# Editing a nanobody against RimP

Target, ribosome maturation factor RimP from Intrasporangiaceae (possibly a single domain): MGSDQDILEQVSDALGDDFTVAAVAVTPAGKRRVARITVERPVADPVGDTPVEPLTLDEIADATRLVSDALDASDVMGSQPYTLEVSTPGTDRPLTEPMHFRRTVGRLVEVTLRGSAADGLAPQGAKGDGTQVTGRVLATTADGVDLHVKGTKRSAPHTQHIPFAEISKGVAQVEFTRPDTTPAPGETED

Starting nanobody: DVQLVESGGGLVQPGGSLRLSCAASGFTSGLDVQGWFRQAPGKEREFIGAILVDRGIPFYAVSVKGRFTISRDNSKNTLYLQMNSLRPEDTAVYYCAAIARVSRYTDEKYMYWGQGTLVTVSS

In silico complex, binder last:
Amino acid sequence: MGSDQDILEQVSDALGDDFTVAAVAVTPAGKRRVARITVERPVADPVGDTPVEPLTLDEIADATRLVSDALDASDVMGSQPYTLEVSTPGTDRPLTEPMHFRRTVGRLVEVTLRGSAADGLAPQGAKGDGTQVTGRVLATTADGVDLHVKGTKRSAPHTQHIPFAEISKGVAQVEFTRPDTTPAPGETED
Amino acid sequence: DVQLVESGGGLVQPGGSLRLSCAASGFTSGLDVQGWFRQAPGKEREFIGAILVDRGIPFYAVSVKGRFTISRDNSKNTLYLQMNSLRPEDTAVYYCAAIARVSRYTDEKYMYWGQGTLVTVSS
């Protein structure tokens, strides 16, 4: 029986440049194991200002077939039975790495700041342990994320740069849909 | 004509369970993928999970881990969503979606949608 790293290698080889493996986990579920493979759209550069679209249903299905074929063709899961589950990251994934923020360009995110001034690199305008800043990700840069912070009665809308070193975590927010970006239900039926 | 018809929505208390069904008809070459999405009022549509019809392999959004289960009865051409430990934030219209099997590699794949079934989780 292979390790999670061995599974990662087999699956990554099978997915090639078409998909990125974000996580591999094998956990018991009674007498069976569940192999959970998390996939996402490949992104080469953690710096950028263009949105990364979520995988479509068809794309996740294609990735699932590739993973299934790869695991069937190898001995990495051993001889004992298992259940395969392929997943995509949800909106509740903590954003803790530059690449995580890169994938949120165009999305509304809530950033929780580190409180420690001991790092010495606290960004202008973003201070305090546990303080939260909510804004739309405009871009990621080598050292941080640029947010558009919506105005209130007491403050004007503005762009706020937050160095990654000042970020404890981020969480993407579920937002209102735009009318022209999603097909209407039943649109492809007679 | 192709159709996807959801059923089983309704009002349920927090902590309760509900099973949704999606009957597919009119897909003469069969289905490649059948799945579930949901859309809360005023929010973007959210993927829940789906199944590869030919292999019976499910795939899920990570956010529903452990609470929702997808299964399919191939003889009835019907997809199920078992929802357990329901919470008020699960309140949404639940949509069935499908991708038809194509007979030629060059054929475009289209996603088909049902009309939705409302699930309300409140006391």

The site centers on a target helix that offers L57, I60, A61 and T64 for packing, alongside the charged D58, R65 and D69. A target strand from L84 to T88 adds backbone hydrogen bonds.

Every structure here is modeled, and every statement about binding is a prediction drawn from those models, not a measurement. Numbering runs sequentially along each chain and follows no antibody scheme. Target residues are always marked as such, and all others belong to the binder. The parent is the best design so far.

## Trial 1

Q: What do D32W in CDR1 and Y112N in CDR3 do?

A: They are expected to hurt greatly, so the starting design remains the parent. D32 forms a salt bridge with target R65, while Y112 has no steady contact. Tryptophan removes that charge and adds bulk, but the variant cannot be placed reliably, and neither edit can be blamed alone.

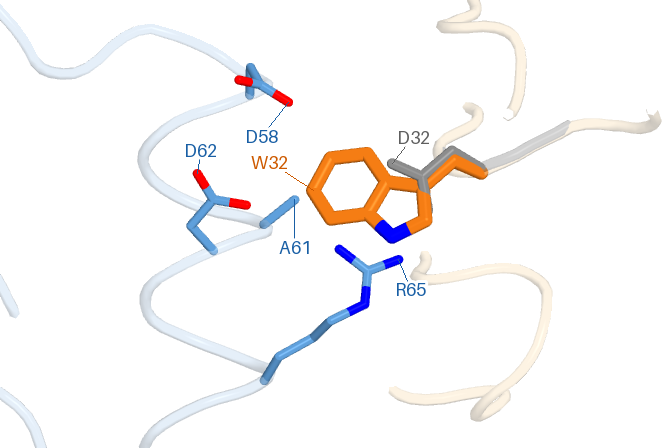
D32W is laid onto the parent's pose near target D58, A61 and R65, with the old side chain gray, the new one orange and target residues blue. In every panel, a dashed line is a polar contact in that particular model; only those that persist from model to model count as bonds in the text.

## Trial 2

Q: How do D107P and Y110K, both in CDR3, fare?

A: This design is predicted to bind better and becomes the parent. Neither original residue holds a steady contact. P107 also makes none, and K110 only grazes target T188. Proline may stiffen the loop, and lysine may suit the target's acidic tail, but the contacts do not explain the gain.

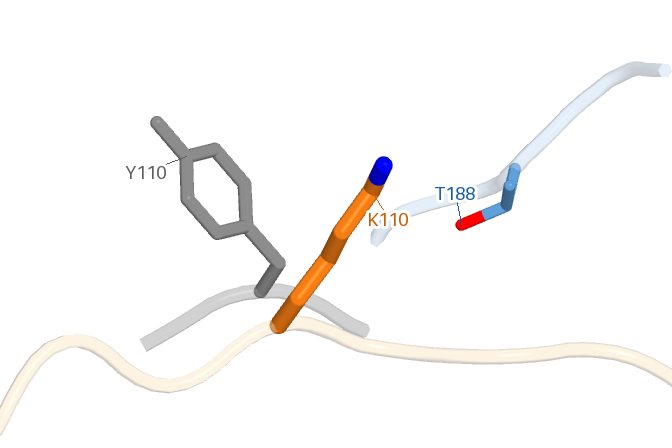
Y110K is shown with target T188.

## Trial 3

Q: What follows from D32Q in CDR1 with K110Y in CDR3?

A: The pair is predicted to destabilize the complex severely and is dropped. Glutamine cannot keep D32's salt bridge to target R65, and tyrosine removes the positive charge near target T188. No dependable pose emerges, and the two effects cannot be separated here.

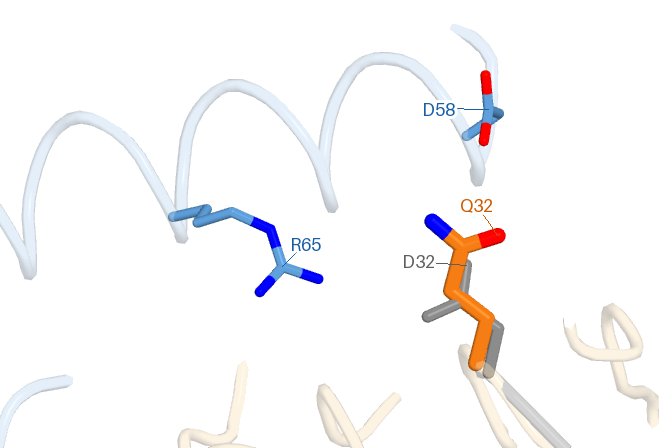
D32Q is shown with target D58 and R65.

## Trial 4

Q: What about V33Y in CDR1 and D54N in CDR2?

A: The variant is predicted to bind far worse, and the parent stays. V33 rests against target L57, while D54 lightly touches target R65. Tyrosine might crowd the helix and asparagine might lose a weak attraction, but the variant's placement is too uncertain to tell.

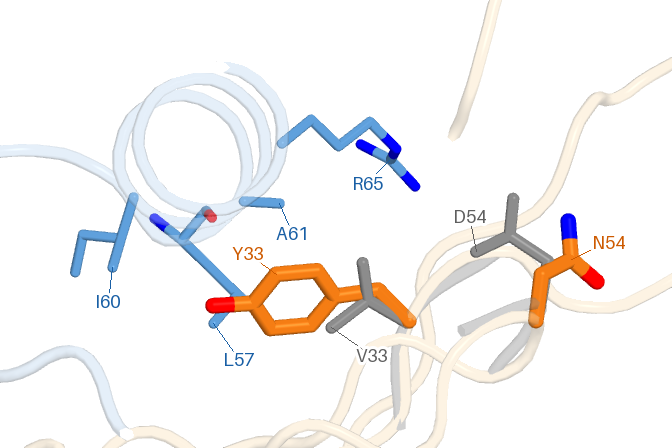
V33Y and D54N are laid onto the parent's pose near target L57, I60, A61 and R65.

## Trial 5

Q: What does F59V in CDR2 do?

A: It is predicted to stabilize the complex and is carried forward. F59 contacts target L57, I60, A61, T64 and V86, whereas valine keeps only target I60, T64 and V86. Elsewhere, V33 gains target A61, R55 gains a hydrogen bond to target S68, and F47 loses target L57. The smaller side chain may let its neighbors settle against the helix.

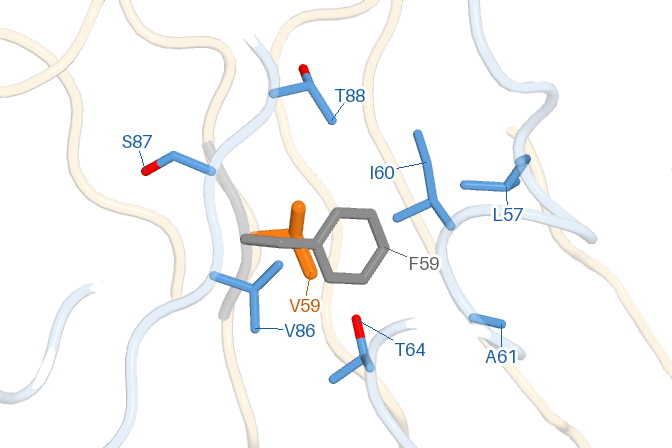
F59V is shown with target L57, I60, A61, T64 and V86.

## Trial 6

Q: How does L52Q in CDR2 fare?

A: It is expected to hurt badly and is not kept. L52 lies against target A61, T64 and R65, and with glutamine there is no reliable pose. The two side chains are similar in size, which suggests that this part of the helix needs a nonpolar partner.

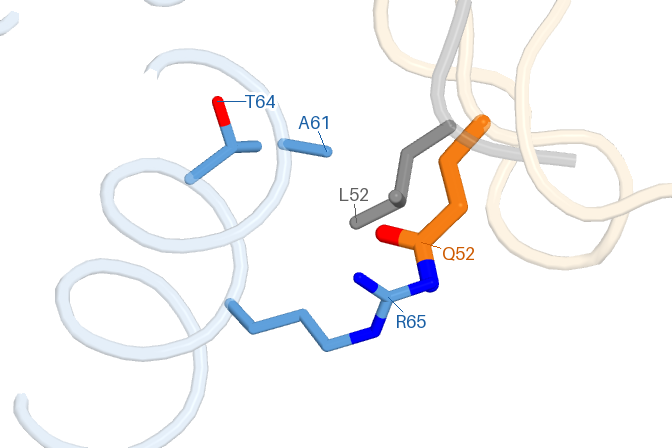
L52Q is laid onto the parent's pose near target A61, T64 and R65.

## Trial 7

Q: What happens with R55I in CDR2 and A97I in CDR3?

A: The design is predicted to bind much worse, so both edits are discarded. R55 makes a hydrogen bond to target S68 and a salt bridge with target D69, despite the like charge of target R65 nearby. Isoleucine loses both bonds.

I97 packs against target L57, which alanine only brushes. F47 also gains that contact, but F37 loses it, and V33 loses target A61. The missing polar bonds are a plausible cause, though neither edit is isolated.

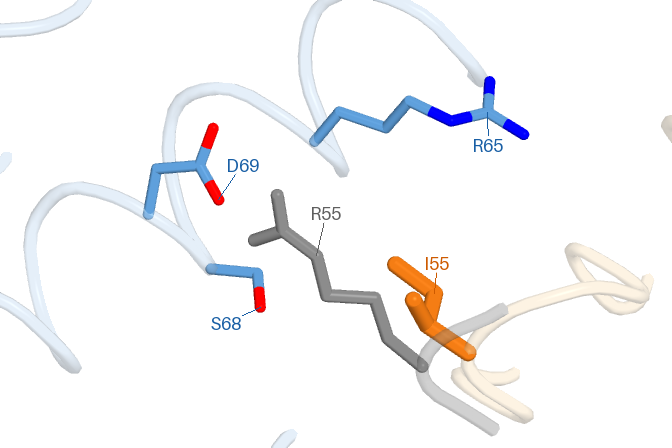
R55I is shown with target R65, S68 and D69.

## Trial 8

Q: What do the CDR2 edits L52Y and V59L do together?

A: They are predicted to destabilize the complex greatly, and the parent stands. L52 and V59 both meet target T64, with V59 also reaching target I60 and V86. Both replacements are larger and could crowd this surface, although there is no trustworthy pose to confirm it.

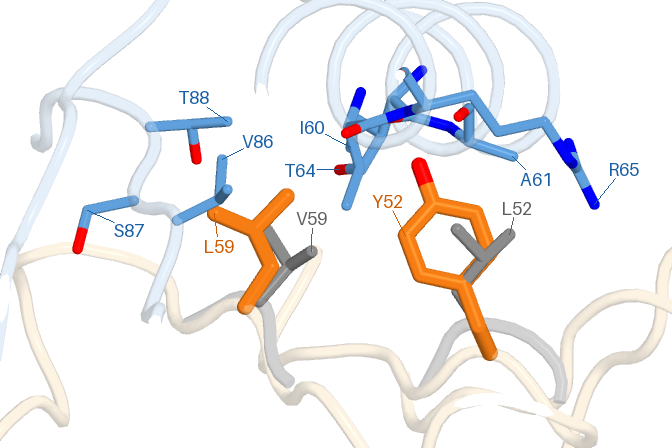
L52Y and V59L are laid onto the parent's pose near target I60, A61, T64, R65 and V86.

## Trial 9

Q: What is the effect of I57V in CDR2?

A: Predicted binding is about the same, and the parent keeps I57. Valine preserves the packing against target T64 and L84, while F47 picks up target T88. Isoleucine's extra carbon appears dispensable here.

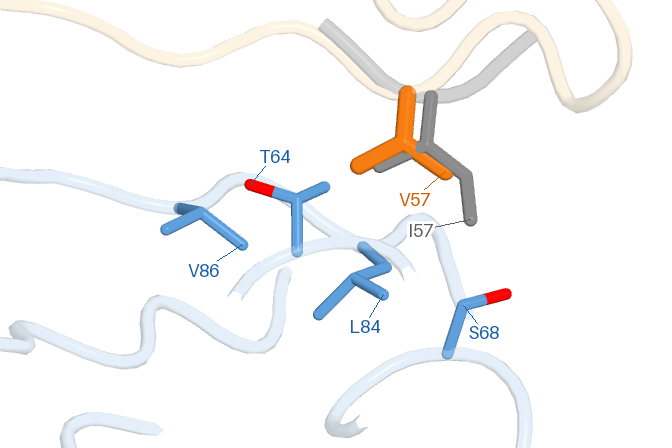
I57V is shown with target T64, S68, L84 and V86.

## Trial 10

Q: How does V59I in CDR2 compare with the parent?

A: It is expected to make little difference, so V59 stays. Both side chains contact target I60, T64 and V86. Isoleucine branches next to the backbone as valine does, which may preserve the fit.

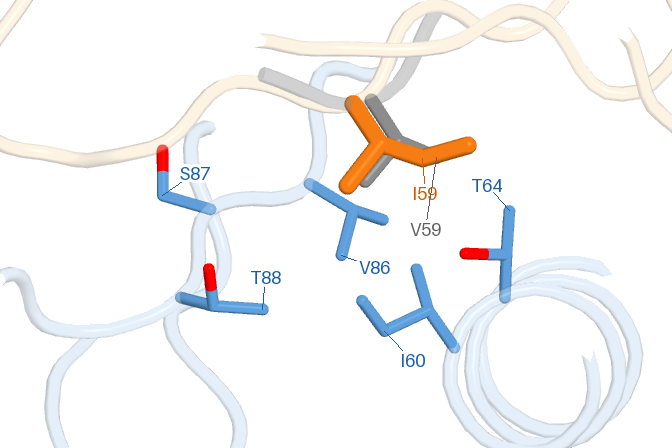
V59I is shown with target I60, T64 and V86.

## Trial 11

Q: What does D32Q in CDR1 do alone?

A: Predicted stability is essentially unchanged, and D32 is retained. The salt bridge to target R65 fades to a light touch, and V33 loses target A61. Perhaps in compensation, K109 leaves the like-charged target R65 and pairs with target D58. This suggests that D32Q alone does not account for trial 3, although the parent has since changed.

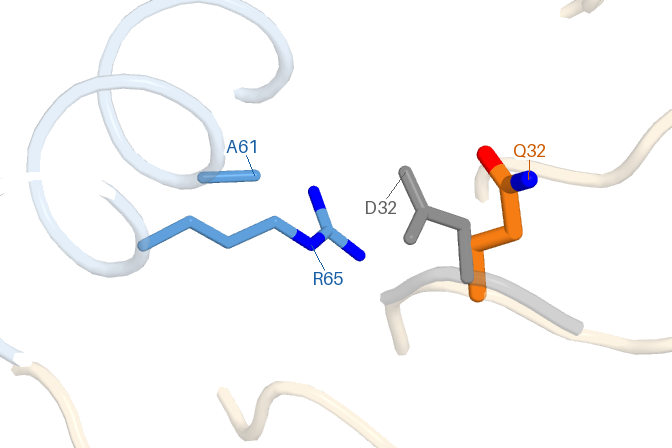
D32Q is shown with target A61 and R65.

## Trial 12

Q: What comes of L52Y in CDR2 with M111Y in CDR3?

A: The pair is expected to hurt severely and is dropped. In the parent, L52 covers target A61, T64 and R65, and M111 meets target L57. The variant has no convincing placement. The rings may be too bulky, and L52Y is a suspect shared with trial 8, but neither trial tests it alone.

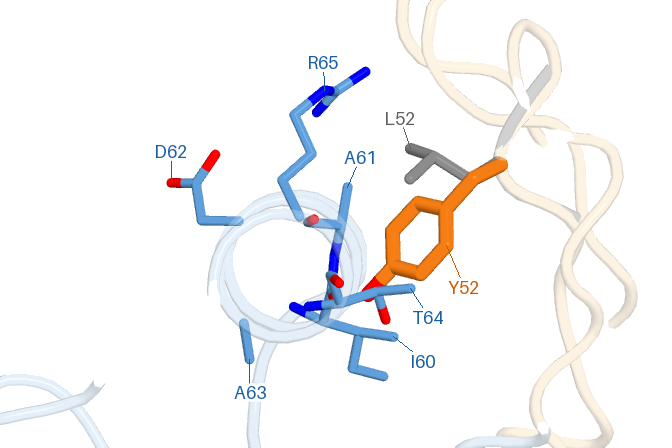
L52Y is laid onto the parent's pose near target I60 through R65.

## Trial 13

Q: How does V59W in CDR2 fare?

A: The variant is predicted to bind far worse, so V59 remains. Tryptophan keeps target I60 and V86 and adds target L57 and A61, but loses target T64. F47 trades target I60 for target L57, and V33 loses target A61. New contacts, V62 with target G90 and K109 with target D58, apparently do not compensate. The large ring probably disturbs the packing around it.

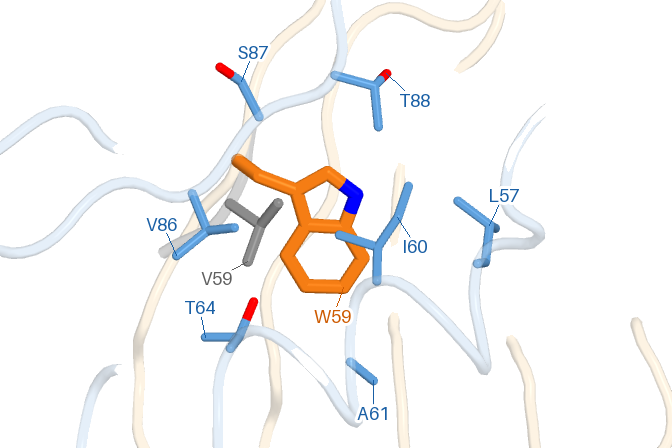
V59W is shown with target L57, I60, A61, T64 and V86.

## Trial 14

Q: What does A50S in CDR2 do?

A: It is predicted to destabilize the complex sharply and is not kept. Alanine just brushes target L57, while serine holds no steady contact. The pose shifts, separating V33 from target A61 and K65 from target R36. A hydroxyl may be unwelcome beside this nonpolar patch, though alanine's faint contact hardly explains so large an effect.

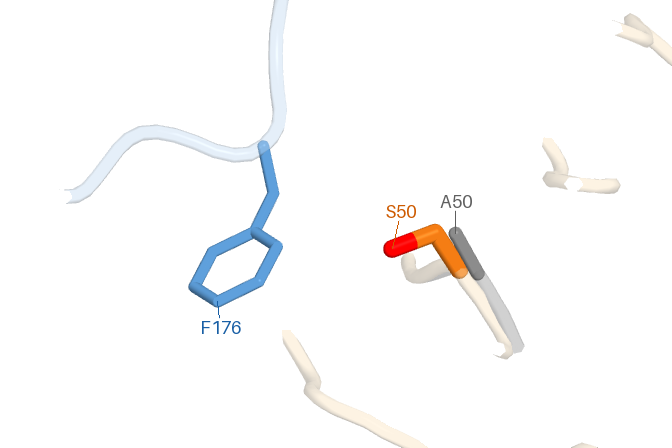
A50S is shown with target F176, with the parent laid onto the variant's pose.

## Trial 15

Q: What happens with V33I in CDR1 and T106S in CDR3?

A: The pair is expected to help, and the variant becomes the parent. Like valine, I33 packs against target L57 and A61, while position 106 has no steady contact before or after. Isoleucine may fill the space more fully, but the contacts are unchanged and neither edit earns sole credit.

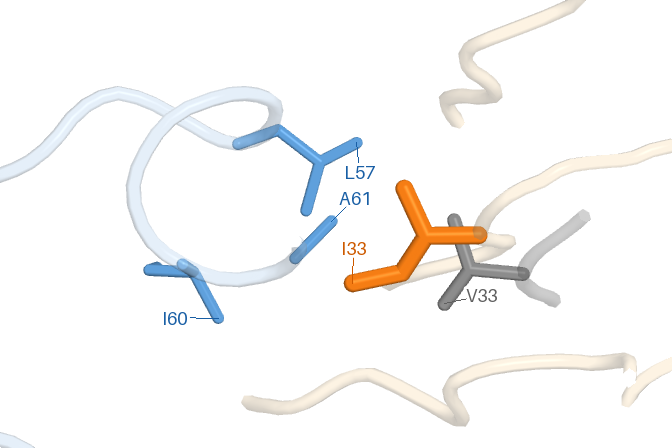
V33I is shown with target L57, I60 and A61.

## What this target wants

The best design overall is: DVQLVESGGGLVQPGGSLRLSCAASGFTSGLDIQGWFRQAPGKEREFIGAILVDRGIPVYAVSVKGRFTISRDNSKNTLYLQMNSLRPEDTAVYYCAAIARVSRYSPEKKMYWGQGTLVTVSS

It carries V33I, F59V, T106S, D107P and Y110K, and is predicted to bind far better than the starting nanobody.

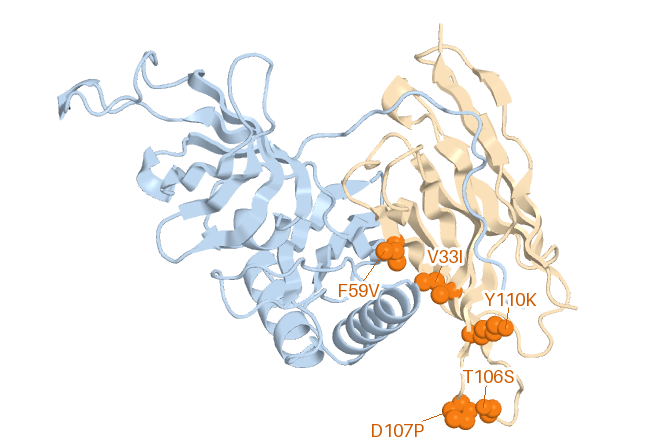
The final complex is shown with the target pale blue, the binder pale orange and the side chains that differ from the start as orange spheres.

The predictions favor a closely fitted nonpolar face against the helix. I33, F37, I99 and M111 gather around target L57, and F47 meets target I60. Around target T64, they favor leucine at binder position 52 and valine or isoleucine at 57 and 59. The backbones of P58, Y60 and V62 form hydrogen bonds with the target strand at V86 and T88.

At the polar edge, the predictions support keeping R55 for target S68 and D69. D32 and D54 both pair with target R65 in the final model, though glutamine is tolerated at 32. P107 and K110 are favored as a pair, with K110 ending up against target E189.

The predictions argue against aromatic bulk at binder position 59, serine at 50 and glutamine at 52. Large rings at 32, 33, 52 and 111 also look risky, although that evidence comes only from paired edits.